The binder covered a largely nonpolar patch of helix and strand on the bacterial sulfur reduction protein DsrE, bordered by loops and by a neighbouring glutamate and arginine. The target had the sequence: MSEEKEKIVFVATHAGEDPERATFPLMLANAAQSMDMEAVVVLQGDGVYLAKKGYADDITFPGLTPLKQLVENYVANGGKFLT

The binder was a nanobody of 117 residues, which began as: QVQLQESGGGLVQAGGSLRLSCKASGITIRGILMTWYRQAPGKERELVALIFTKRPLFTVDSVKGRFTISRDNVQNTVYLEMNNLKPEDTAVYYCNADDAAIDERYWGQGTQVTVSS

Here is the predicted structure of the unmutated complex.
Amino acid sequence: MSEEKEKIVFVATHAGEDPERATFPLMLANAAQSMDMEAVVVLQGDGVYLAKKGYADDITFPGLTPLKQLVENYVANGGKFLT
Amino acid sequence: QVQLQESGGGLVQAGGSLRLSCKASGITIRGILMTWYRQAPGKERELVALIFTKRPLFTVDSVKGRFTISRDNVQNTVYLEMNNLKPEDTAVYYCNADDAAIDERYWGQGTQVTVSS
Repeated sequence: MSEEKEKIVFVATHAGEDPERATFPLMLANAAQSMDMEAVVVLQGDGVYLAKKGYADDITFPGLTPLKQLVENYVANGGKFLT
Repeated sequence: QVQLQESGGGLVQAGGSLRLSCKASGITIRGILMTWYRQAPGKERELVALIFTKRPLFTVDSVKGRFTISRDNVQNTVYLEMNNLKPEDTAVYYCNADDAAIDERYWGQGTQVTVSS
């Protein structure tokens, strides 16, 4: 019997207008990838801007990892953005 | 009608332990991002820990190994177990529910934690 990698979907509805909430889906996706799960980030509403190259580069919130780093890690580990 | 009620705060000596509870009503926490924040006087609100499913997904470095977030979906309650408390942990602790599916965010009123040296 084969066993598929667990898959979990995160919805991103915010971008630069709300840096904290923009960051959460990517934090969750990175955490899921670190646990050997497949993470899928679905972009909705203002979250669609996160797929634009360079857009996330300046999105930060005190105490959280910069969104740029989270996006880079997510993609480097095979993550994709869906709309 | 959605309410988050924190409890379990208080005054404790350094090295002590507390367990915070966040009871939710009007919303089912299953499938909801649940988070503990804290805010000390004169400081910005800080993310402490978050949980989405059954295991913690994030714990801030300053409390890693000392604080543990957990959830009980039957009791509709989220917990923050705090051990080896330090004076710098003194803050008001807030529970937060973030339902991305409807783009809604809910806050509790907070519970004070004071750690004396």

All structures and outcomes described here were computed rather than measured, and may not reflect real binding. Residues are numbered sequentially along each chain, not by an antibody scheme.

At the outset, binder residues L33 in CDR1, L47 in the framework, and L50, F52, L57 and F58 in CDR2 covered the target's I8, F10, F24, M27, L28 and M35. At the polar edge, framework Y37 hydrogen-bonded to target E20, while D98, D103 and R105 of CDR3 gathered around target R21. Each trial was compared with the parent sequence, meaning the best design up to that point.

In the first trial, what F58Q+D103Q did to predicted binding was leave it about as it was. Binder Q58 still touched target M27, and also reached L64 and hydrogen-bonded to the G63 backbone. Binder Q103 exchanged a salt bridge to target R21 and a hydrogen bond to H14 for hydrogen bonds to T13 and the V11 backbone. Gains and losses may have cancelled, and neither mutation was kept.

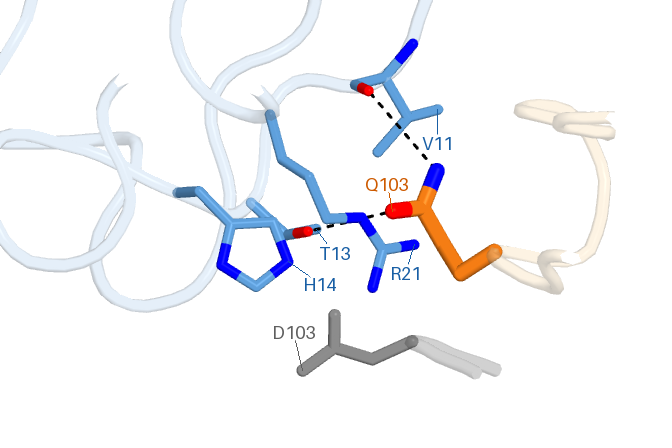
D103Q is shown with the old side chain in gray, the new one in orange, and target V11, T13, H14 and R21 in blue. Dashes in these pictures mark polar contacts in a single prediction; the text follows the consensus of the predictions, so the two can differ.

When the binder underwent F52Y+F58T, its complex with the target was predicted to form more readily. Binder Y52 retained target F10 and traded I8 for L28, which binder L33 no longer touched. The smaller T58 preserved the contact with target M27, now joined by binder L57. Neither mutation could be credited separately, and both entered the parent sequence.

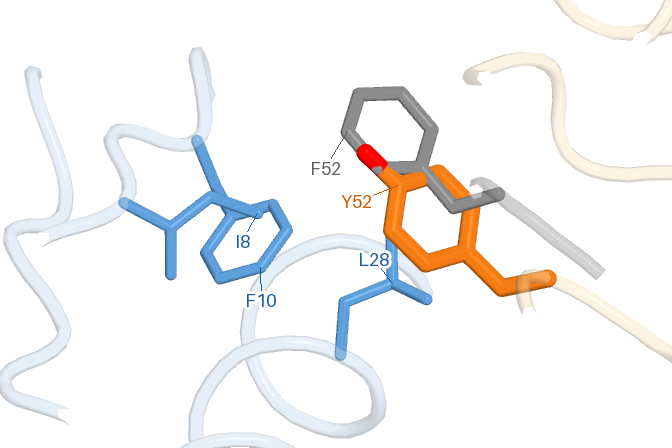
F52Y is shown beside target I8, F10 and L28.

Edited by T58S+E104D, the binder was expected to bind less strongly. Binder S58, lacking threonine's methyl group, left target M27 and hydrogen-bonded to the G63 backbone, while position 104 still only grazed target R21. Elsewhere, binder D98 and R105 lost their salt bridges and D103 its hydrogen bond to target H14. These losses plausibly outweighed the new bond, and the pair was discarded.

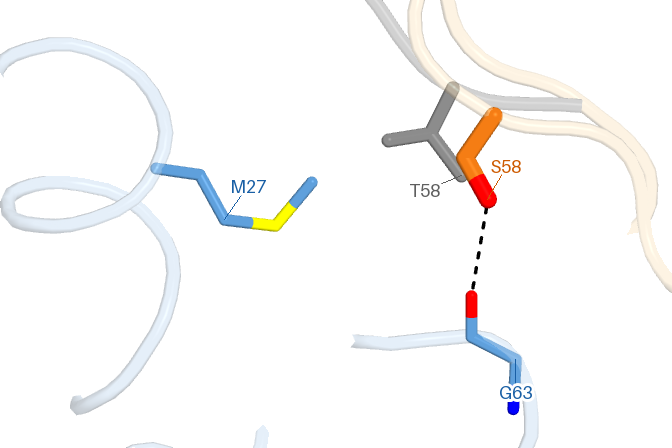
T58S is shown with target M27 and G63.

With R105D, the modelled binder held the target far less avidly. Binder R105 had formed a salt bridge with target E20 and lain against R21 despite their like charges; the variant could not be placed reliably. Aspartate might seem a natural partner for target R21, but it removed the bridge to E20 and may have crowded too much negative charge beside binder D98 and D103. The parent sequence stood.

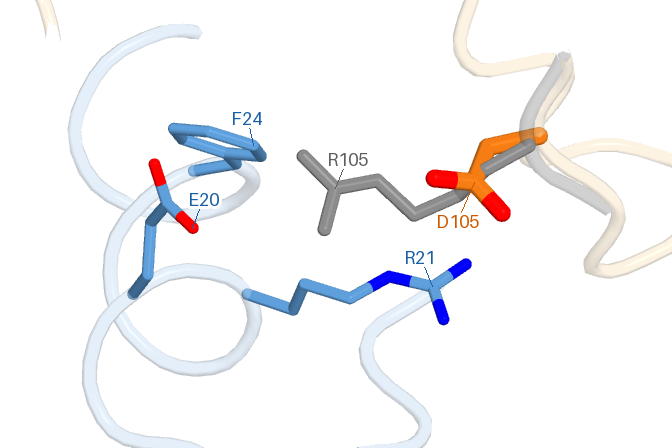
R105D is laid onto the earlier design's pose, near target E20, R21 and F24.

The next trial considered T58H. Relative to the parent sequence, predicted affinity was raised. Binder H58 kept the contact with target M27 while adding L64 and a hydrogen bond to the G63 backbone. The imidazole ring offers both a flat face and polar nitrogens, which probably suited this junction of helix and loop. Glutamine had made similar contacts without a benefit, though alongside D103Q. T58H was carried forward.

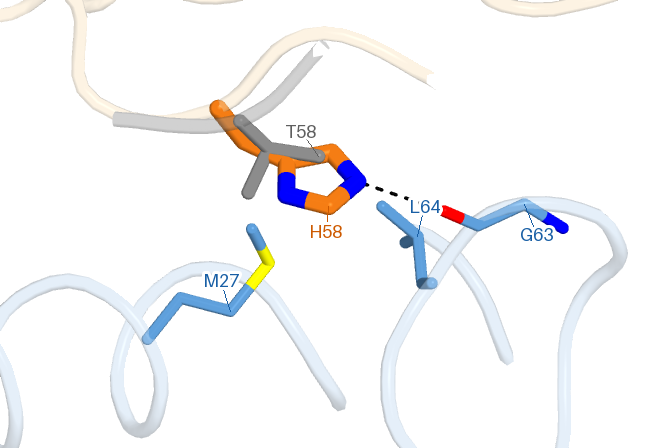
T58H is shown with target M27, G63 and L64.

What D98G+E104N did to predicted binding was weaken it greatly, and no dependable arrangement of the complex emerged. Binder D98 had formed a salt bridge with target R21, whereas E104 had scarcely reached it. Removing that bridge with nothing in its place, and perhaps loosening CDR3 with glycine, seemed the likelier cause. Neither mutation was retained.

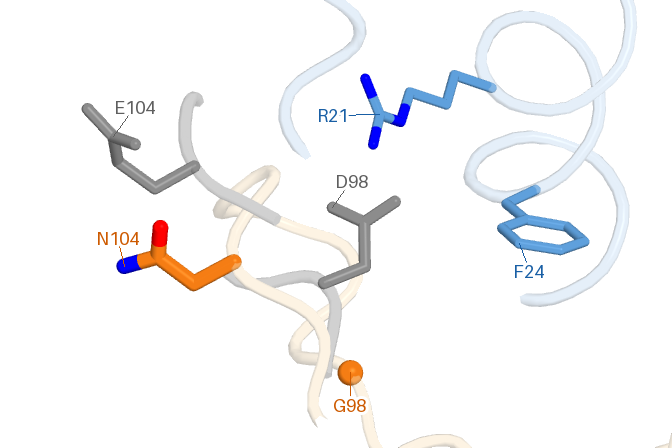
D98G+E104N is shown near target R21 and F24.

When the binder underwent L33Y, the complex was predicted to form less readily. Leucine had touched target F24; tyrosine added P25, L28 and a hydrogen bond to the V11 backbone. However, the binder shifted, separating its L57 from target M27 and L28, and its L47 from target L64. The larger ring apparently gained its contacts at the expense of the overall fit, so leucine stayed.

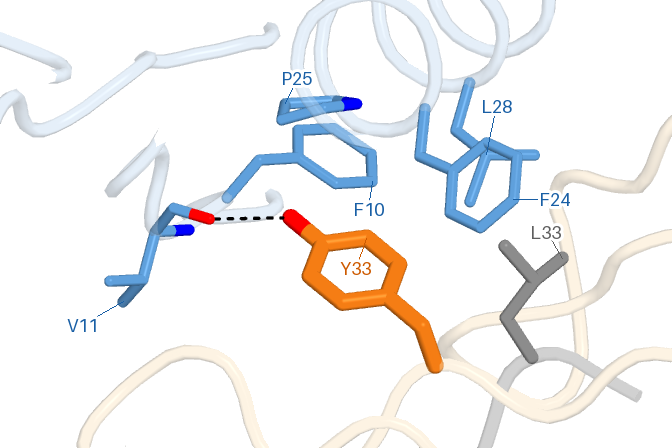
L33Y is shown among target F10, V11, F24, P25 and L28.

Edited by E104Q, the binder was expected to bind about as strongly as before. Both side chains only brushed target R21, suggesting that the charge at this binder position mattered little. The mutation was not adopted.

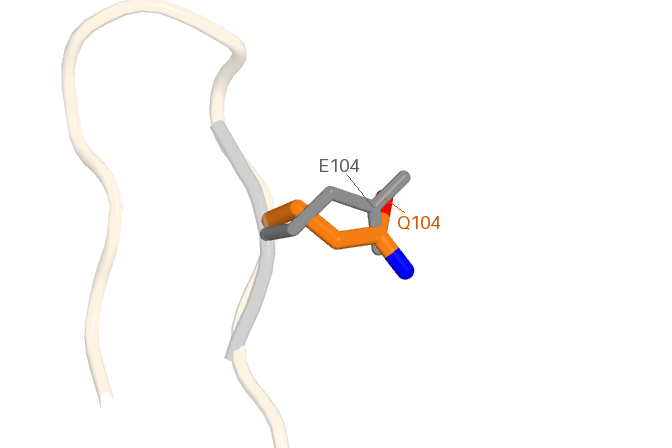
E104Q is shown with no target residue close enough to be drawn.

With D98E+A100Y, the modelled binder held the target less avidly. Binder E98 preserved the salt bridge to target R21. Where alanine had made little contact, binder Y100 lay against target F10, F24, P25 and L28 and formed a backbone hydrogen bond with V11. Meanwhile binder L57 lost target L28, and binder D103 its bond to target H14. The added bulk may have disturbed its neighbours, and the pair was set aside.

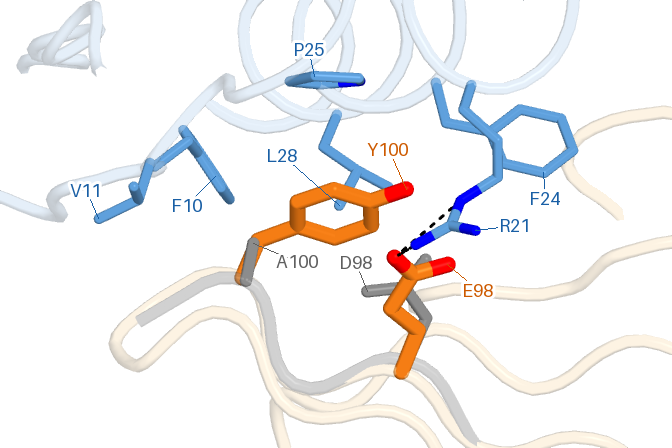
D98E+A100Y is shown with target F10, V11, R21, F24, P25 and L28, the old binder laid onto the new pose.

The next trial considered H58L+D103S+R105Y. Relative to the parent sequence, predicted affinity was sharply lowered. Binder L58 kept target M27 but lost G63 and L64. Binder S103 and Y105 hardly reached the target, giving up hydrogen bonds to its T13 and H14 and salt bridges to R21 and E20. The binder moved, plausibly because so much polar anchoring vanished together, and the variant was dropped.

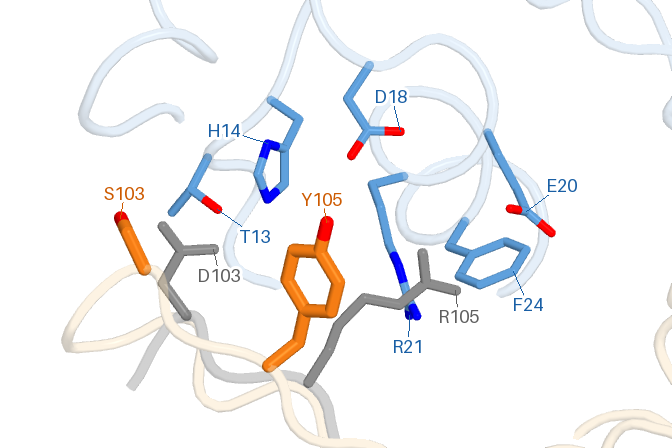
D103S+R105Y is shown near target T13, H14, D18, E20, R21 and F24.

What L57I+D98W+D103H did to predicted binding was weaken it severely. Binder L57 had rested on target M27 and L28, and both aspartates had paired with target R21. The variant had no reliable placement, so its contacts could not be read, but withdrawing both acids while introducing bulky rings was a plausible cause. The parent sequence was unchanged.

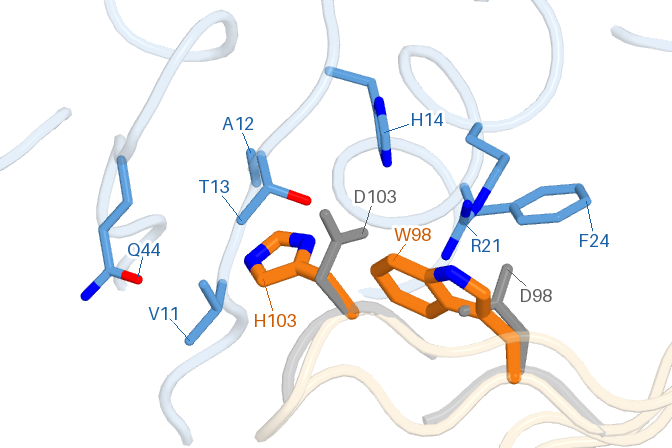
D98W+D103H is laid onto the earlier design's pose, with target residues including T13, H14, R21 and F24.

When the binder underwent H58M+A100F, the complex was predicted to form about as readily. Binder M58 retained target L64 but lost M27 and the G63 hydrogen bond. Binder F100, like the earlier tyrosine, covered target F10, F24, P25 and L28 and bonded to V11 through its backbone. This new burial may have offset the loss of histidine, and neither mutation was kept.

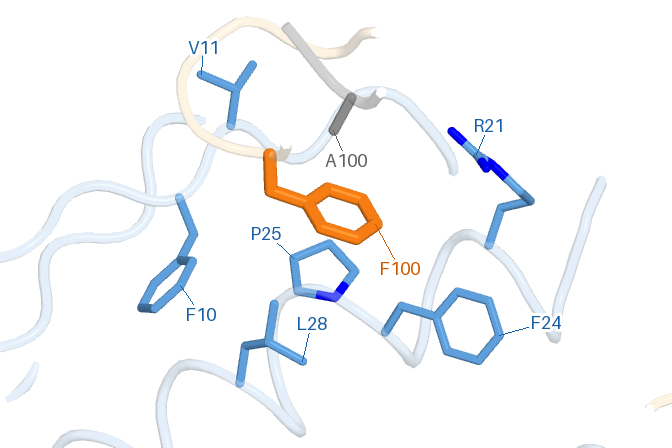
A100F is shown among target F10, V11, R21, F24, P25 and L28.

Edited by P56F, the binder was expected to bind less strongly. Proline had made no lasting contact, whereas binder F56 reached target I8, A31, A32, M35 and M37. Yet binder L47 lost target F24, and binder L57 lost target M27 and L28. The ring matched this nonpolar patch chemically, but in this background it apparently did not repay those losses. The parent sequence stood.

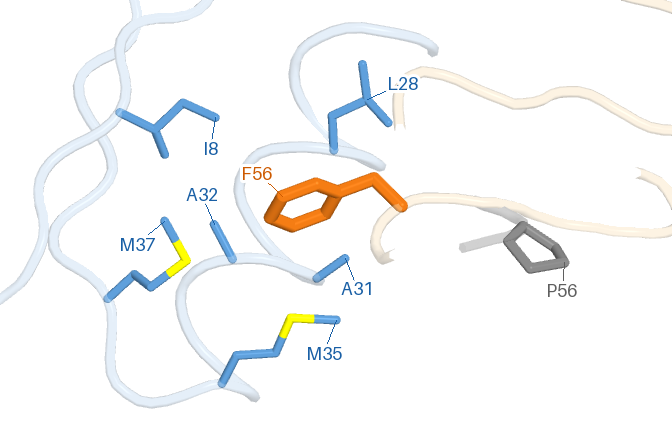
P56F is shown with target I8, L28, A31, A32, M35 and M37, the old binder laid onto the new pose.

With H58F+R105E, the modelled binder held the target far less avidly, and its position became uncertain. Phenylalanine could not supply histidine's hydrogen bond to target G63, nor glutamate the salt bridge to target E20. Another acid beside binder D98 and D103 may again have been unfavourable. Both mutations were discarded.

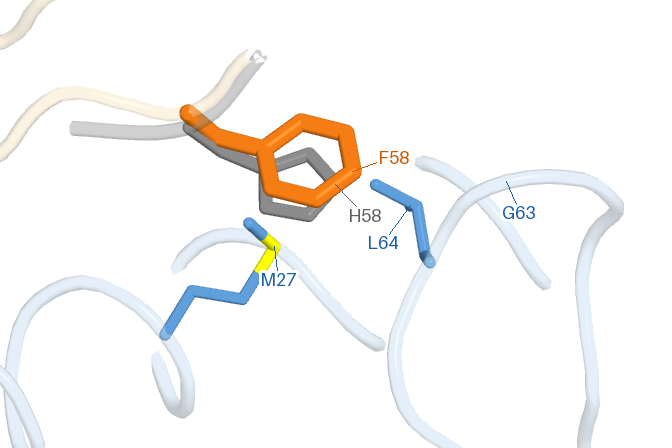
H58F is laid onto the earlier design's pose, beside target M27, G63 and L64.

The next trial considered L33F+D103E. Relative to the parent sequence, predicted affinity was greatly lowered. Binder position 33 moved from target F24 to L28. Binder E103, although still acidic, lost the salt bridge to target R21 and the hydrogen bonds to T13 and H14. The binder shifted, as it had with L33Y, suggesting that a ring fitted poorly there, although the longer acid may also have contributed. Neither was retained.

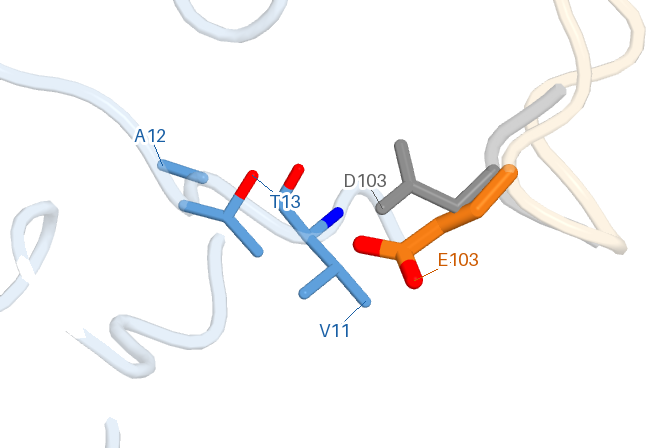
D103E is shown with target V11, A12 and T13, the old binder laid onto the new pose.

What P56F+D98L+A100L did to predicted binding was strengthen it. Binder F56 met target A31 and M35, and binder L98 exchanged the salt bridge to target R21 for nonpolar contact with F24. Binder L100, like alanine, only skimmed the surface. Binder L57 again lost its contacts, but L47 kept target F24. Since P56F alone had been unfavourable, one or both leucines probably made the difference. All three mutations entered the parent sequence.

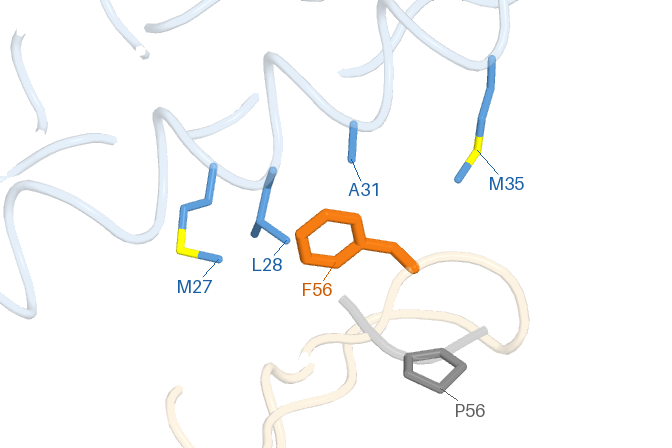
P56F is shown with target M27, L28, A31 and M35, the old binder laid onto the new pose.

When the binder underwent I102R+R105D, the complex was predicted to form more readily. Binder position 102 made no persistent contact before or after. Binder D105 gave up the salt bridge to target E20 for one to R21, replacing a repulsion with an attraction. R105D had been strongly unfavourable earlier, but with binder D98 now gone, it could plausibly serve target R21 without crowding negative charge. Binder R102 may also have balanced the loop's charge, so neither mutation could take sole credit. Both were kept.

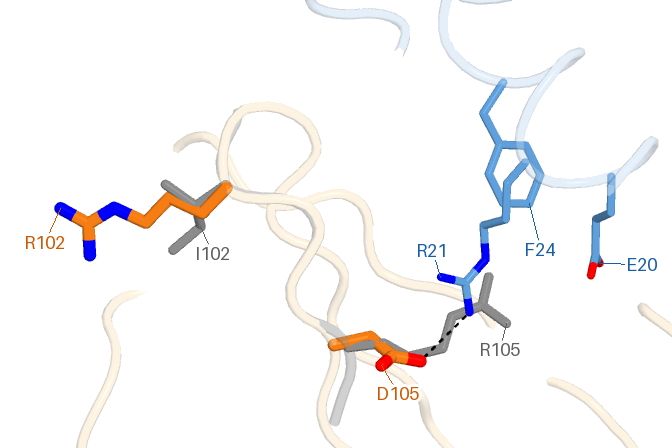
I102R+R105D is shown near target E20, R21 and F24.

The best design therefore carried F52Y+P56F+F58H+D98L+A100L+I102R+R105D. It was predicted to bind far better than the starting design, with a confidently modelled interface, and its sequence was: QVQLQESGGGLVQAGGSLRLSCKASGITIRGILMTWYRQAPGKERELVALIYTKRFLHTVDSVKGRFTISRDNVQNTVYLEMNNLKPEDTAVYYCNALDLARDEDYWGQGTQVTVSS

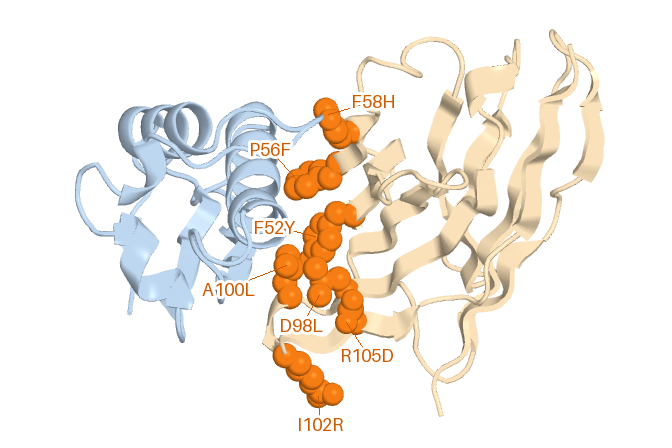
The whole final complex is shown with the target in pale blue, the binder in pale orange, and side chains that differ from the start as orange spheres.

Overall, the predictions favoured a binder that covered target F24 with leucines at positions 33, 47, 50 and 98. Aromatic side chains suited CDR2, with Y52 on target F10 and L28, and binder F56 on the patch around target A31 and M35, although F56 was favoured only alongside the CDR3 leucines. Histidine at binder position 58, touching target M27 and bonding to the G63 backbone, was the only gain isolated by a single mutation. At the polar edge, the favoured design placed its Y37 against target E20, its D103 against target T13 and H14, and an aspartate against target R21, from binder position 98 or, in the best design, 105. The predictions disfavoured aromatic rings at binder position 33, acids at 98, 103 and 105 together, and leaving target R21 without an acidic partner. Large rings at binder position 100 brought no net gain in the combinations tried, suggesting that added contact should be weighed against the contacts it displaces.